# Reading the interface of a GrdX minibinder

On the GrdX protein of Dethiosulfovibrio, this 63-residue minibinder covers a surface of helices and adjoining loops, where aromatic and aliphatic side chains lie among aspartates, arginines and serines.

Target sequence: MIVVTNNEKTRDSLPMAQWVDGTALDVLDEVESMLRTGYGLVSAPLSANNRLNRSPYRSIILGKQGTWSGDDLELVDKARAFLKSQRIVQDSSADVDYRWIDADLAKTAWDEGMKLGLQRRDPKGAPHE

Starting binder: SMSIERKRALLRIFIYDIYENIPAVTDENVKTLKRIAERGLGLGLTVDEIEEIILDWVEENVQ

The two are predicted to dock like this:
């Protein structure tokens, strides 16, 4: 797994990162690029908490195992459209909290992805259907 | 369940959002405090934790 992130706290707290020196929208552009090379989404490109979607920080976890459908590209397209409709927070007083929560949620999603990835890495885990 | 640190960060983000989207702070401080408290309770914070978070935020952001 790899995290695509513009958040230095996320980059420094996880073992494998694709750094994006840019905006949250630039993170989505890099995610799309990597999906087209065979990566798939492990974490959602949008939060269920709409206040978090206004964050200047974005961390998205990708996996390189198996084939991912065009549904992942559609999810990123929807996320990009939604973020363009939002006013991204630029208030420096809130920056520390947005940076912290983005990194904390990325760590949680990474740990869950590792648990699922270990289950799927079973040598006998090939589908029988 | 969420850690207290995550709950605190979420409540602080809510407080910032209130003051950003309400163009003037009026004498409705009781109404604003009620909204913040209701959000904090919904996150699973205790009243004492909510009060501490609000006081910390005020100390950092209000002179």
């Amino acid at each position: 797994m790899i995290v695509v992130t513009n958040n230095e706290k996320t980059r420094d707290s996880l073992p494998m990162a694709q750094w994006v020196d840019g905006t949250a929208l630039d993170v989505l552009d890099e995610v799309e690029s990597m999906l087209r090379t065979g990566y798939g989404l492990v974490s959602a490109p949008l939060s269920a908490n709409n206040r978090l979607n206004r964050s200047p920080y974005r961390s998205i976890i990708l996996g390189k195992q198996g084939t991912w459908s065009g549904d992942d590209l559609e999810l990123v397209d929807k996320a990009r459209a939604f973020l363009k409709s939002q006013r991204i927070v630029q208030d420096s007083s809130a920056d520390v909290d947005y940076r912290w929560i983005d990194a904390d949620l990325a760590k949680t999603a990474w740990d869950e992805g590792m648990k699922l990835g270990l289950q799927r890495r079973d040598p006998k885990g090939a589908p029988h259907e | 369940s969420m850690s207290i640190e995550r709950k605190r960060a979420l409540l602080r983000i809510f407080i910032y959002d209130i003051y950003e989207n309400i163009p003037a702070v009026t004498d409705e401080n009781v109404k604003t405090l009620k909204r913040i408290a209701e959000r904090g309770l919904g996150l699973g914070l205790t009243v004492d934790e909510i009060e501490e978070i609000i006081l910390d935020w005020v100390e950092e952001n209000v002179q």

Every structure and outcome here is computed, and none has been confirmed by experiment. Each trial makes replacements in the incumbent, the best design so far.

## Trial 1: D48S/E51M

Q: How does D48S/E51M stack up against the starting design?

A: Far behind it in predicted binding. Binder Asp48 and Glu51, in helix 3, have no steady target contacts, yet without these acids the binder cannot be placed reliably. The starting contacts do not explain the drop.

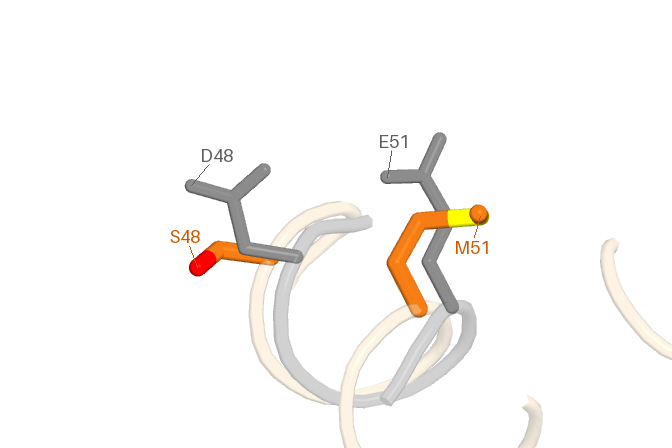
D48S/E51M, with old side chains gray and new ones orange; target residues, blue in other close-ups, are too distant to appear. Only one of the repeated predictions is pictured each time, with dashes for its possible hydrogen bonds; the text counts only contacts that most of the models share.

## Trial 2: R6M/R12E

Q: How would you describe the impact of R6M/R12E?

A: Strongly negative, the prediction says. In helix 1, binder Arg6 lies against target Trp100, Ile101 and Leu105, forms a salt bridge with Asp104 and hydrogen-bonds to Thr108. Binder Arg12 pairs with target Asp97. The variant has no dependable placement, plausibly because neither replacement complements an aspartate.

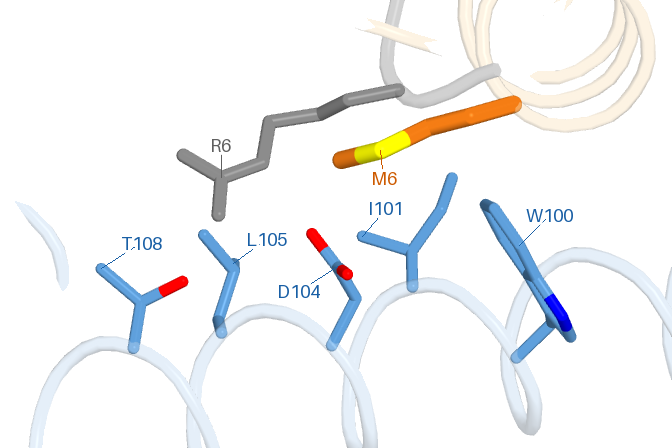
R6M beside target Trp100, Ile101, Asp104 and Thr108.

## Trial 3: K7Q/A9V

Q: With K7Q/A9V, would the binder hold on more firmly?

A: Yes, far more firmly as modelled, and this becomes the incumbent. Binder position 7 makes no steady contact either way. Binder Ala9 touches target Trp100 and Ile101, whereas Val9 meets Asp97 and Trp100. Binder Ile13 now reaches target Ile101, and binder Glu51 pairs with target Arg51, although binder Arg6 and Glu20 lose target Leu105 and Arg87, respectively. The larger valine may seat helix 1 better, but neither replacement is tested alone.

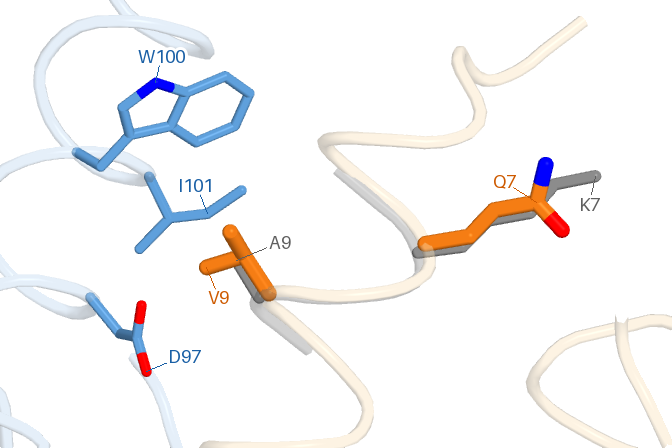
K7Q/A9V with target Asp97, Trp100 and Ile101.

## Trial 4: R12A/F14W

Q: Does R12A/F14W compromise binding?

A: Yes, predicted binding weakens. Binder Ala12 only grazes target Asp97, giving up arginine's salt bridge. Binder Trp14 rests on target Arg51 as phenylalanine does, so the larger ring seems to offer little in return.

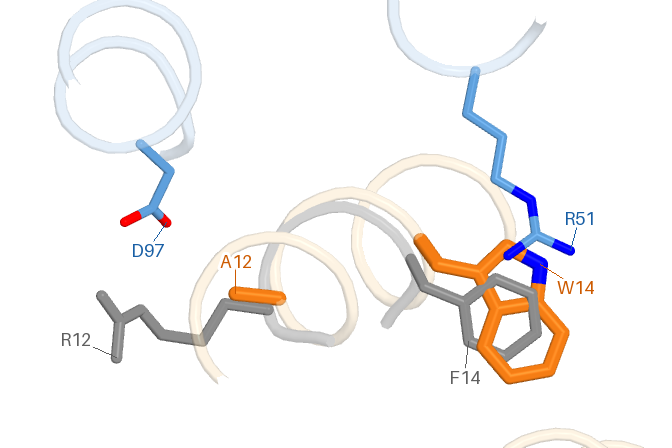
R12A/F14W with target Arg51 and Asp97.

## Trial 5: R6T/L10Q

Q: Where does R6T/L10Q stand against the incumbent?

A: Behind it, by prediction. Binder Thr6 touches target Ile101 and hydrogen-bonds to Asp104, but loses the salt bridge, Trp100 and Thr108. Binder Leu10 sits against target Ile101, whereas polar Gln10 only brushes it and Asn49. Both replacements probably loosen the packing.

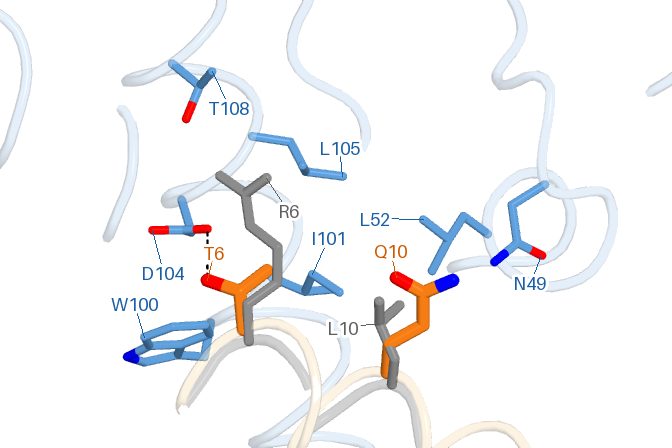
R6T/L10Q with target Asn49, Trp100, Ile101, Asp104 and Thr108.

## Trial 6: R12E/Y16H

Q: What impact does R12E/Y16H have?

A: A large loss of binding is expected. Binder Glu12 puts a negative charge beside target Asp97, likely turning attraction into repulsion. Binder His16 keeps tyrosine's contact with target Ala94 and adds hydrogen bonds to Ser92 and Ser93, which do not rescue the pair.

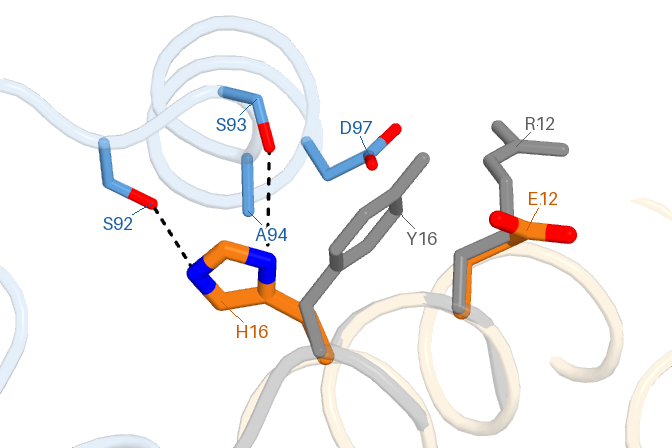
R12E/Y16H with target Ser92, Ser93, Ala94 and Asp97.

## Trial 7: R6H/E51W

Q: Would R6H/E51W give a firmer hold?

A: No, the computed hold is weaker. Binder His6 meets target Trp100, Ile101 and Leu105, but its link to Asp104 is only a hydrogen bond. Binder Trp51 leans on target Arg51 without balancing its charge. Packing appears a poor substitute for these salt bridges.

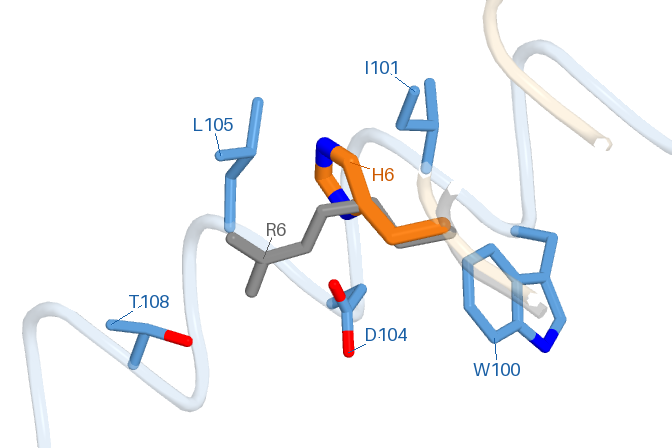
R6H among target Trp100, Ile101, Asp104 and Leu105.

## Trial 8: I13V/E51I

Q: Is binding compromised by I13V/E51I?

A: Yes, severely in the prediction. Shortened to valine, binder residue 13 keeps target Asp97 and Tyr98 but misses Ile101. Binder Ile51 touches target Arg51 but cannot form glutamate's salt bridge. Either change could be responsible.

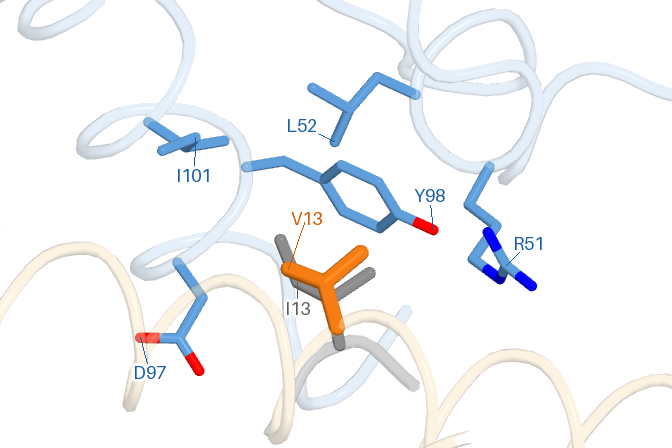
I13V with target Asp97, Tyr98 and Ile101.

## Trial 9: V9K/F14L

Q: How does V9K/F14L compare with the incumbent?

A: Roughly level as modelled, so the incumbent stays. Binder Lys9 keeps valine's contacts with target Asp97 and Trp100 and adds a salt bridge to the aspartate. Binder Leu14 still covers target Arg51, while binder Ile13 loses target Ile101. Both replacements may be tolerated, or their effects may cancel.

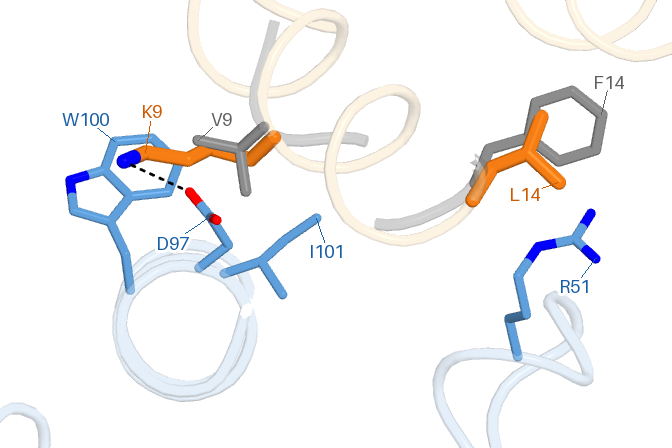
V9K/F14L with target Arg51, Asp97 and Trp100.

## Trial 10: K31E/E52Q

Q: How would you describe the effect of K31E/E52Q?

A: Positive, by prediction, and both replacements are carried forward. Binder positions 31 (helix 2) and 52 (helix 3) have no steady target contact before or after. Elsewhere, binder Ile13 gains packing against target Arg51 as binder Asp17 loses it, and binder Glu20 settles against target Ser92 and hydrogen-bonds to the Ser93 backbone. The benefit is presumably indirect, perhaps through overall charge or helix positioning.

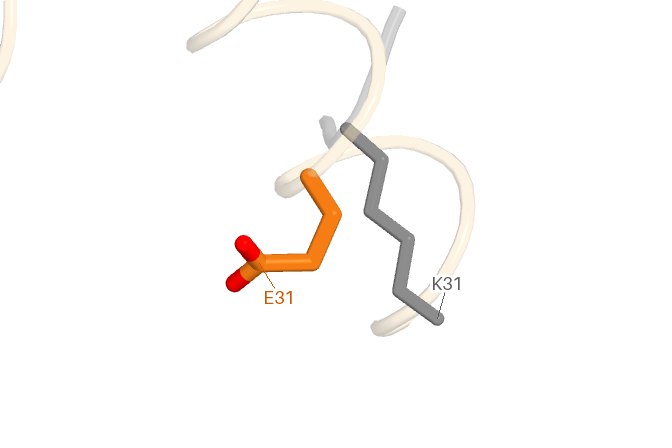
K31E, with no target residue near enough to show.

## Trial 11: Y16L/D17E

Q: Would Y16L/D17E tighten the binder's grip?

A: No, the modelled grip is far weaker. Binder Leu16 keeps target Ala94 but loses Ser93, and binder Glu20 loses its Ser92 packing and Ser93 backbone bond. Binder Glu17 pairs with target Arg51 as well as aspartate's partner, Arg54, but this apparently cannot offset a looser hold on the loop.

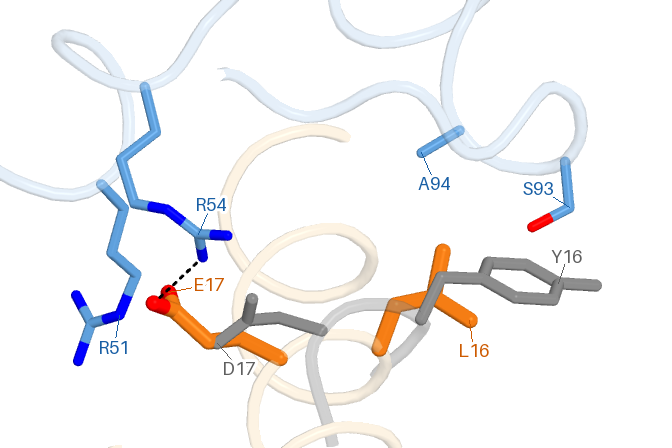
Y16L/D17E with target Arg51, Arg54, Ser93 and Ala94.

## Trial 12: E5R/D17E

Q: Does binding suffer with E5R/D17E?

A: Yes, it is predicted to. Binder residue 5 touches target Trp100 with either charge. Binder Glu17 again pairs with target Arg51 and Arg54, and also hydrogen-bonds to Tyr98. These added contacts leave the decline unexplained.

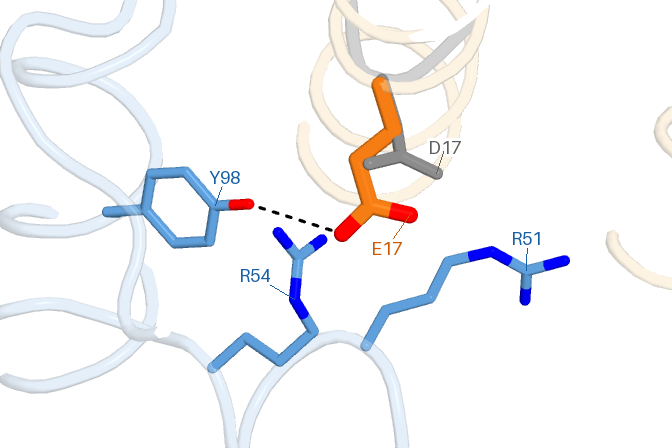
D17E with target Arg51, Arg54 and Tyr98.

## Trial 13: D17H/E20T

Q: How does D17H/E20T stack up against the incumbent?

A: Behind it in computed binding. Binder His17 rests on target Arg51 and forfeits the Arg54 salt bridge. The shorter binder Thr20 loses the hydrogen bonds to target Ser92 and Ser93 and only skims Arg54. These losses may outweigh binder Tyr16's new contacts with target Val89 and Asp91.

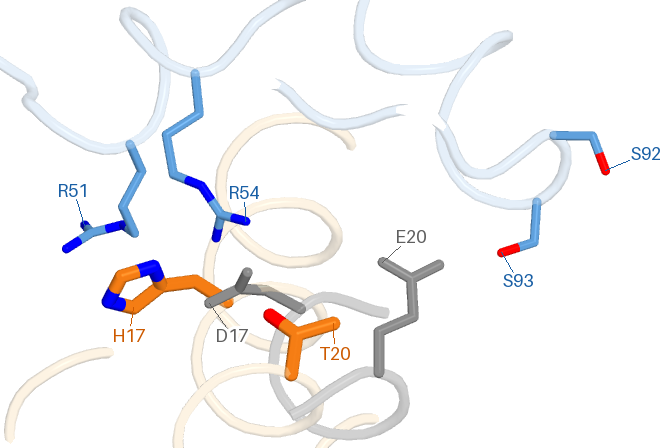
D17H/E20T with target Arg51, Arg54, Ser92 and Ser93.

## Trial 14: E5Q/E51L

Q: What is the impact of E5Q/E51L?

A: Negative, according to the prediction. Binder Gln5 preserves the contact with target Trp100, but binder Leu51 has no steady partner. Losing the salt bridge to target Arg51 is a plausible cause, though contacts along the target's serine loop also thin out.

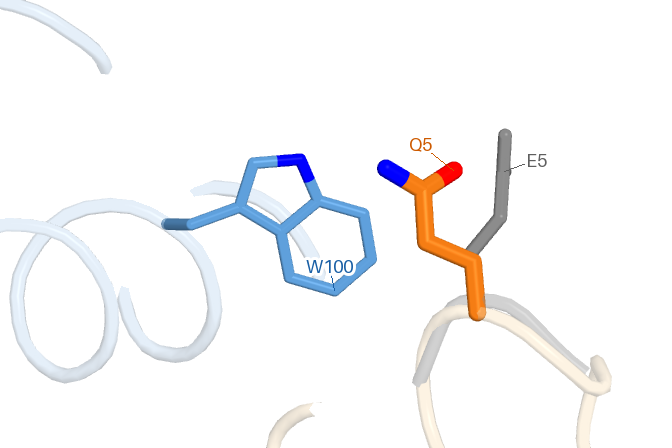
E5Q beside target Trp100.

## Trial 15: E5A/F14Y

Q: Would the binder hold more firmly with E5A/F14Y?

A: No, much less firmly by prediction. Binder Ala5 and Tyr14 still touch target Trp100 and Arg51, respectively, so their own contacts explain little. A small shift may be involved, since binder Ile13 leaves target Arg51, binder Asp17 pairs with it, and binder Glu20 leaves target Ser92.

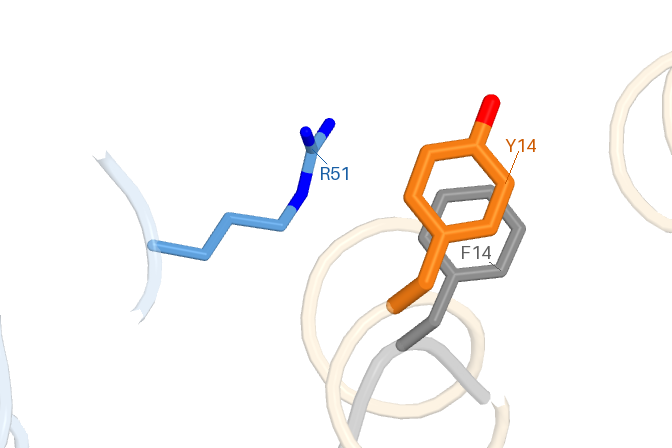
F14Y beside target Arg51.

## Trial 16: R6P/F14G

Q: Does R6P/F14G compromise binding?

A: Yes, predicted binding falls sharply. Binder Pro6 retains target Trp100 but loses Ile101, Asp104 and Thr108, while binder Gly14 scarcely reaches target Arg51. Proline and glycine also tend to destabilize helices, which may add to the damage.

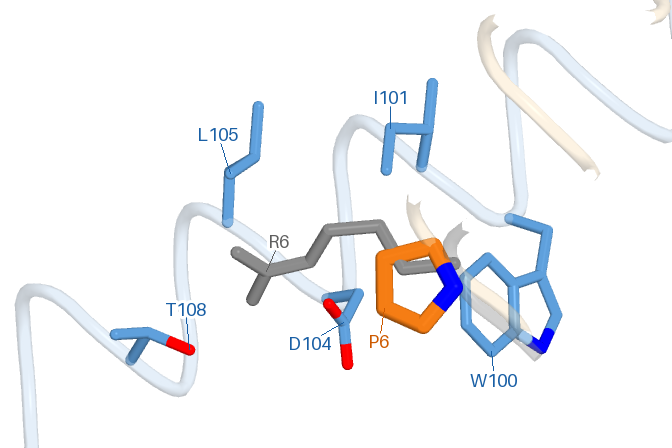
R6P with target Trp100, Ile101, Asp104 and Thr108.

## The design with K7Q/A9V/K31E/E52Q

The best design comes from trial 10 and includes the replacements of trial 3. It is predicted to bind far better than the start, with a confidently modelled interface.

Final binder: SMSIERQRVLLRIFIYDIYENIPAVTDENVETLKRIAERGLGLGLTVDEIEQIILDWVEENVQ

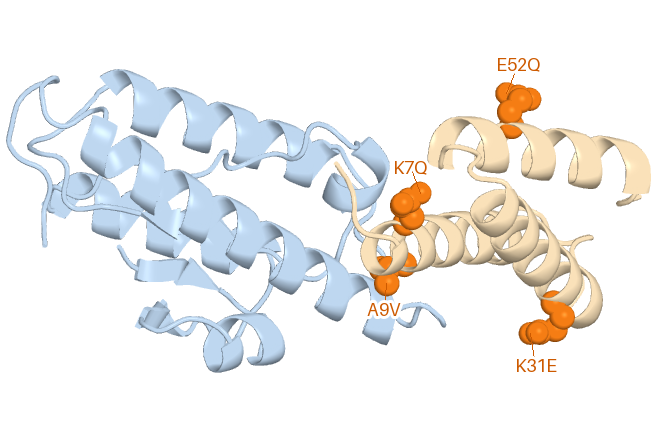
The final complex, with the target pale blue, the binder pale orange and side chains changed from the start as orange spheres.

## What GrdX wants from a binder

The predictions favor a helix with a nonpolar middle and matched charges around it. Binder Val9, Leu10 and Ile13 cover the patch around target Leu52, Tyr98, Trp100 and Ile101, while binder Phe14 lies on target Arg51. Lysine at binder position 9 with leucine at 14 does about as well.

Arginine is favored at binder positions 6 and 12, facing target Asp104 and Asp97. Binder Asp17 suits target Arg54, and binder Glu51, from helix 3, suits target Arg51. Binder Tyr16 and Glu20 supply packing and hydrogen bonds to the target loop from Ser92 to Ala94.

The predictions disfavor variants that put an acid beside target Asp97, remove these salt bridges, shorten binder Ile13, make Leu10 polar, or bring proline and glycine into helix 1. Extra contacts are no guarantee, as both variants with binder Glu17 show, and positions outside the interface can matter. Because the replacements come in pairs, each single-position preference remains an inference.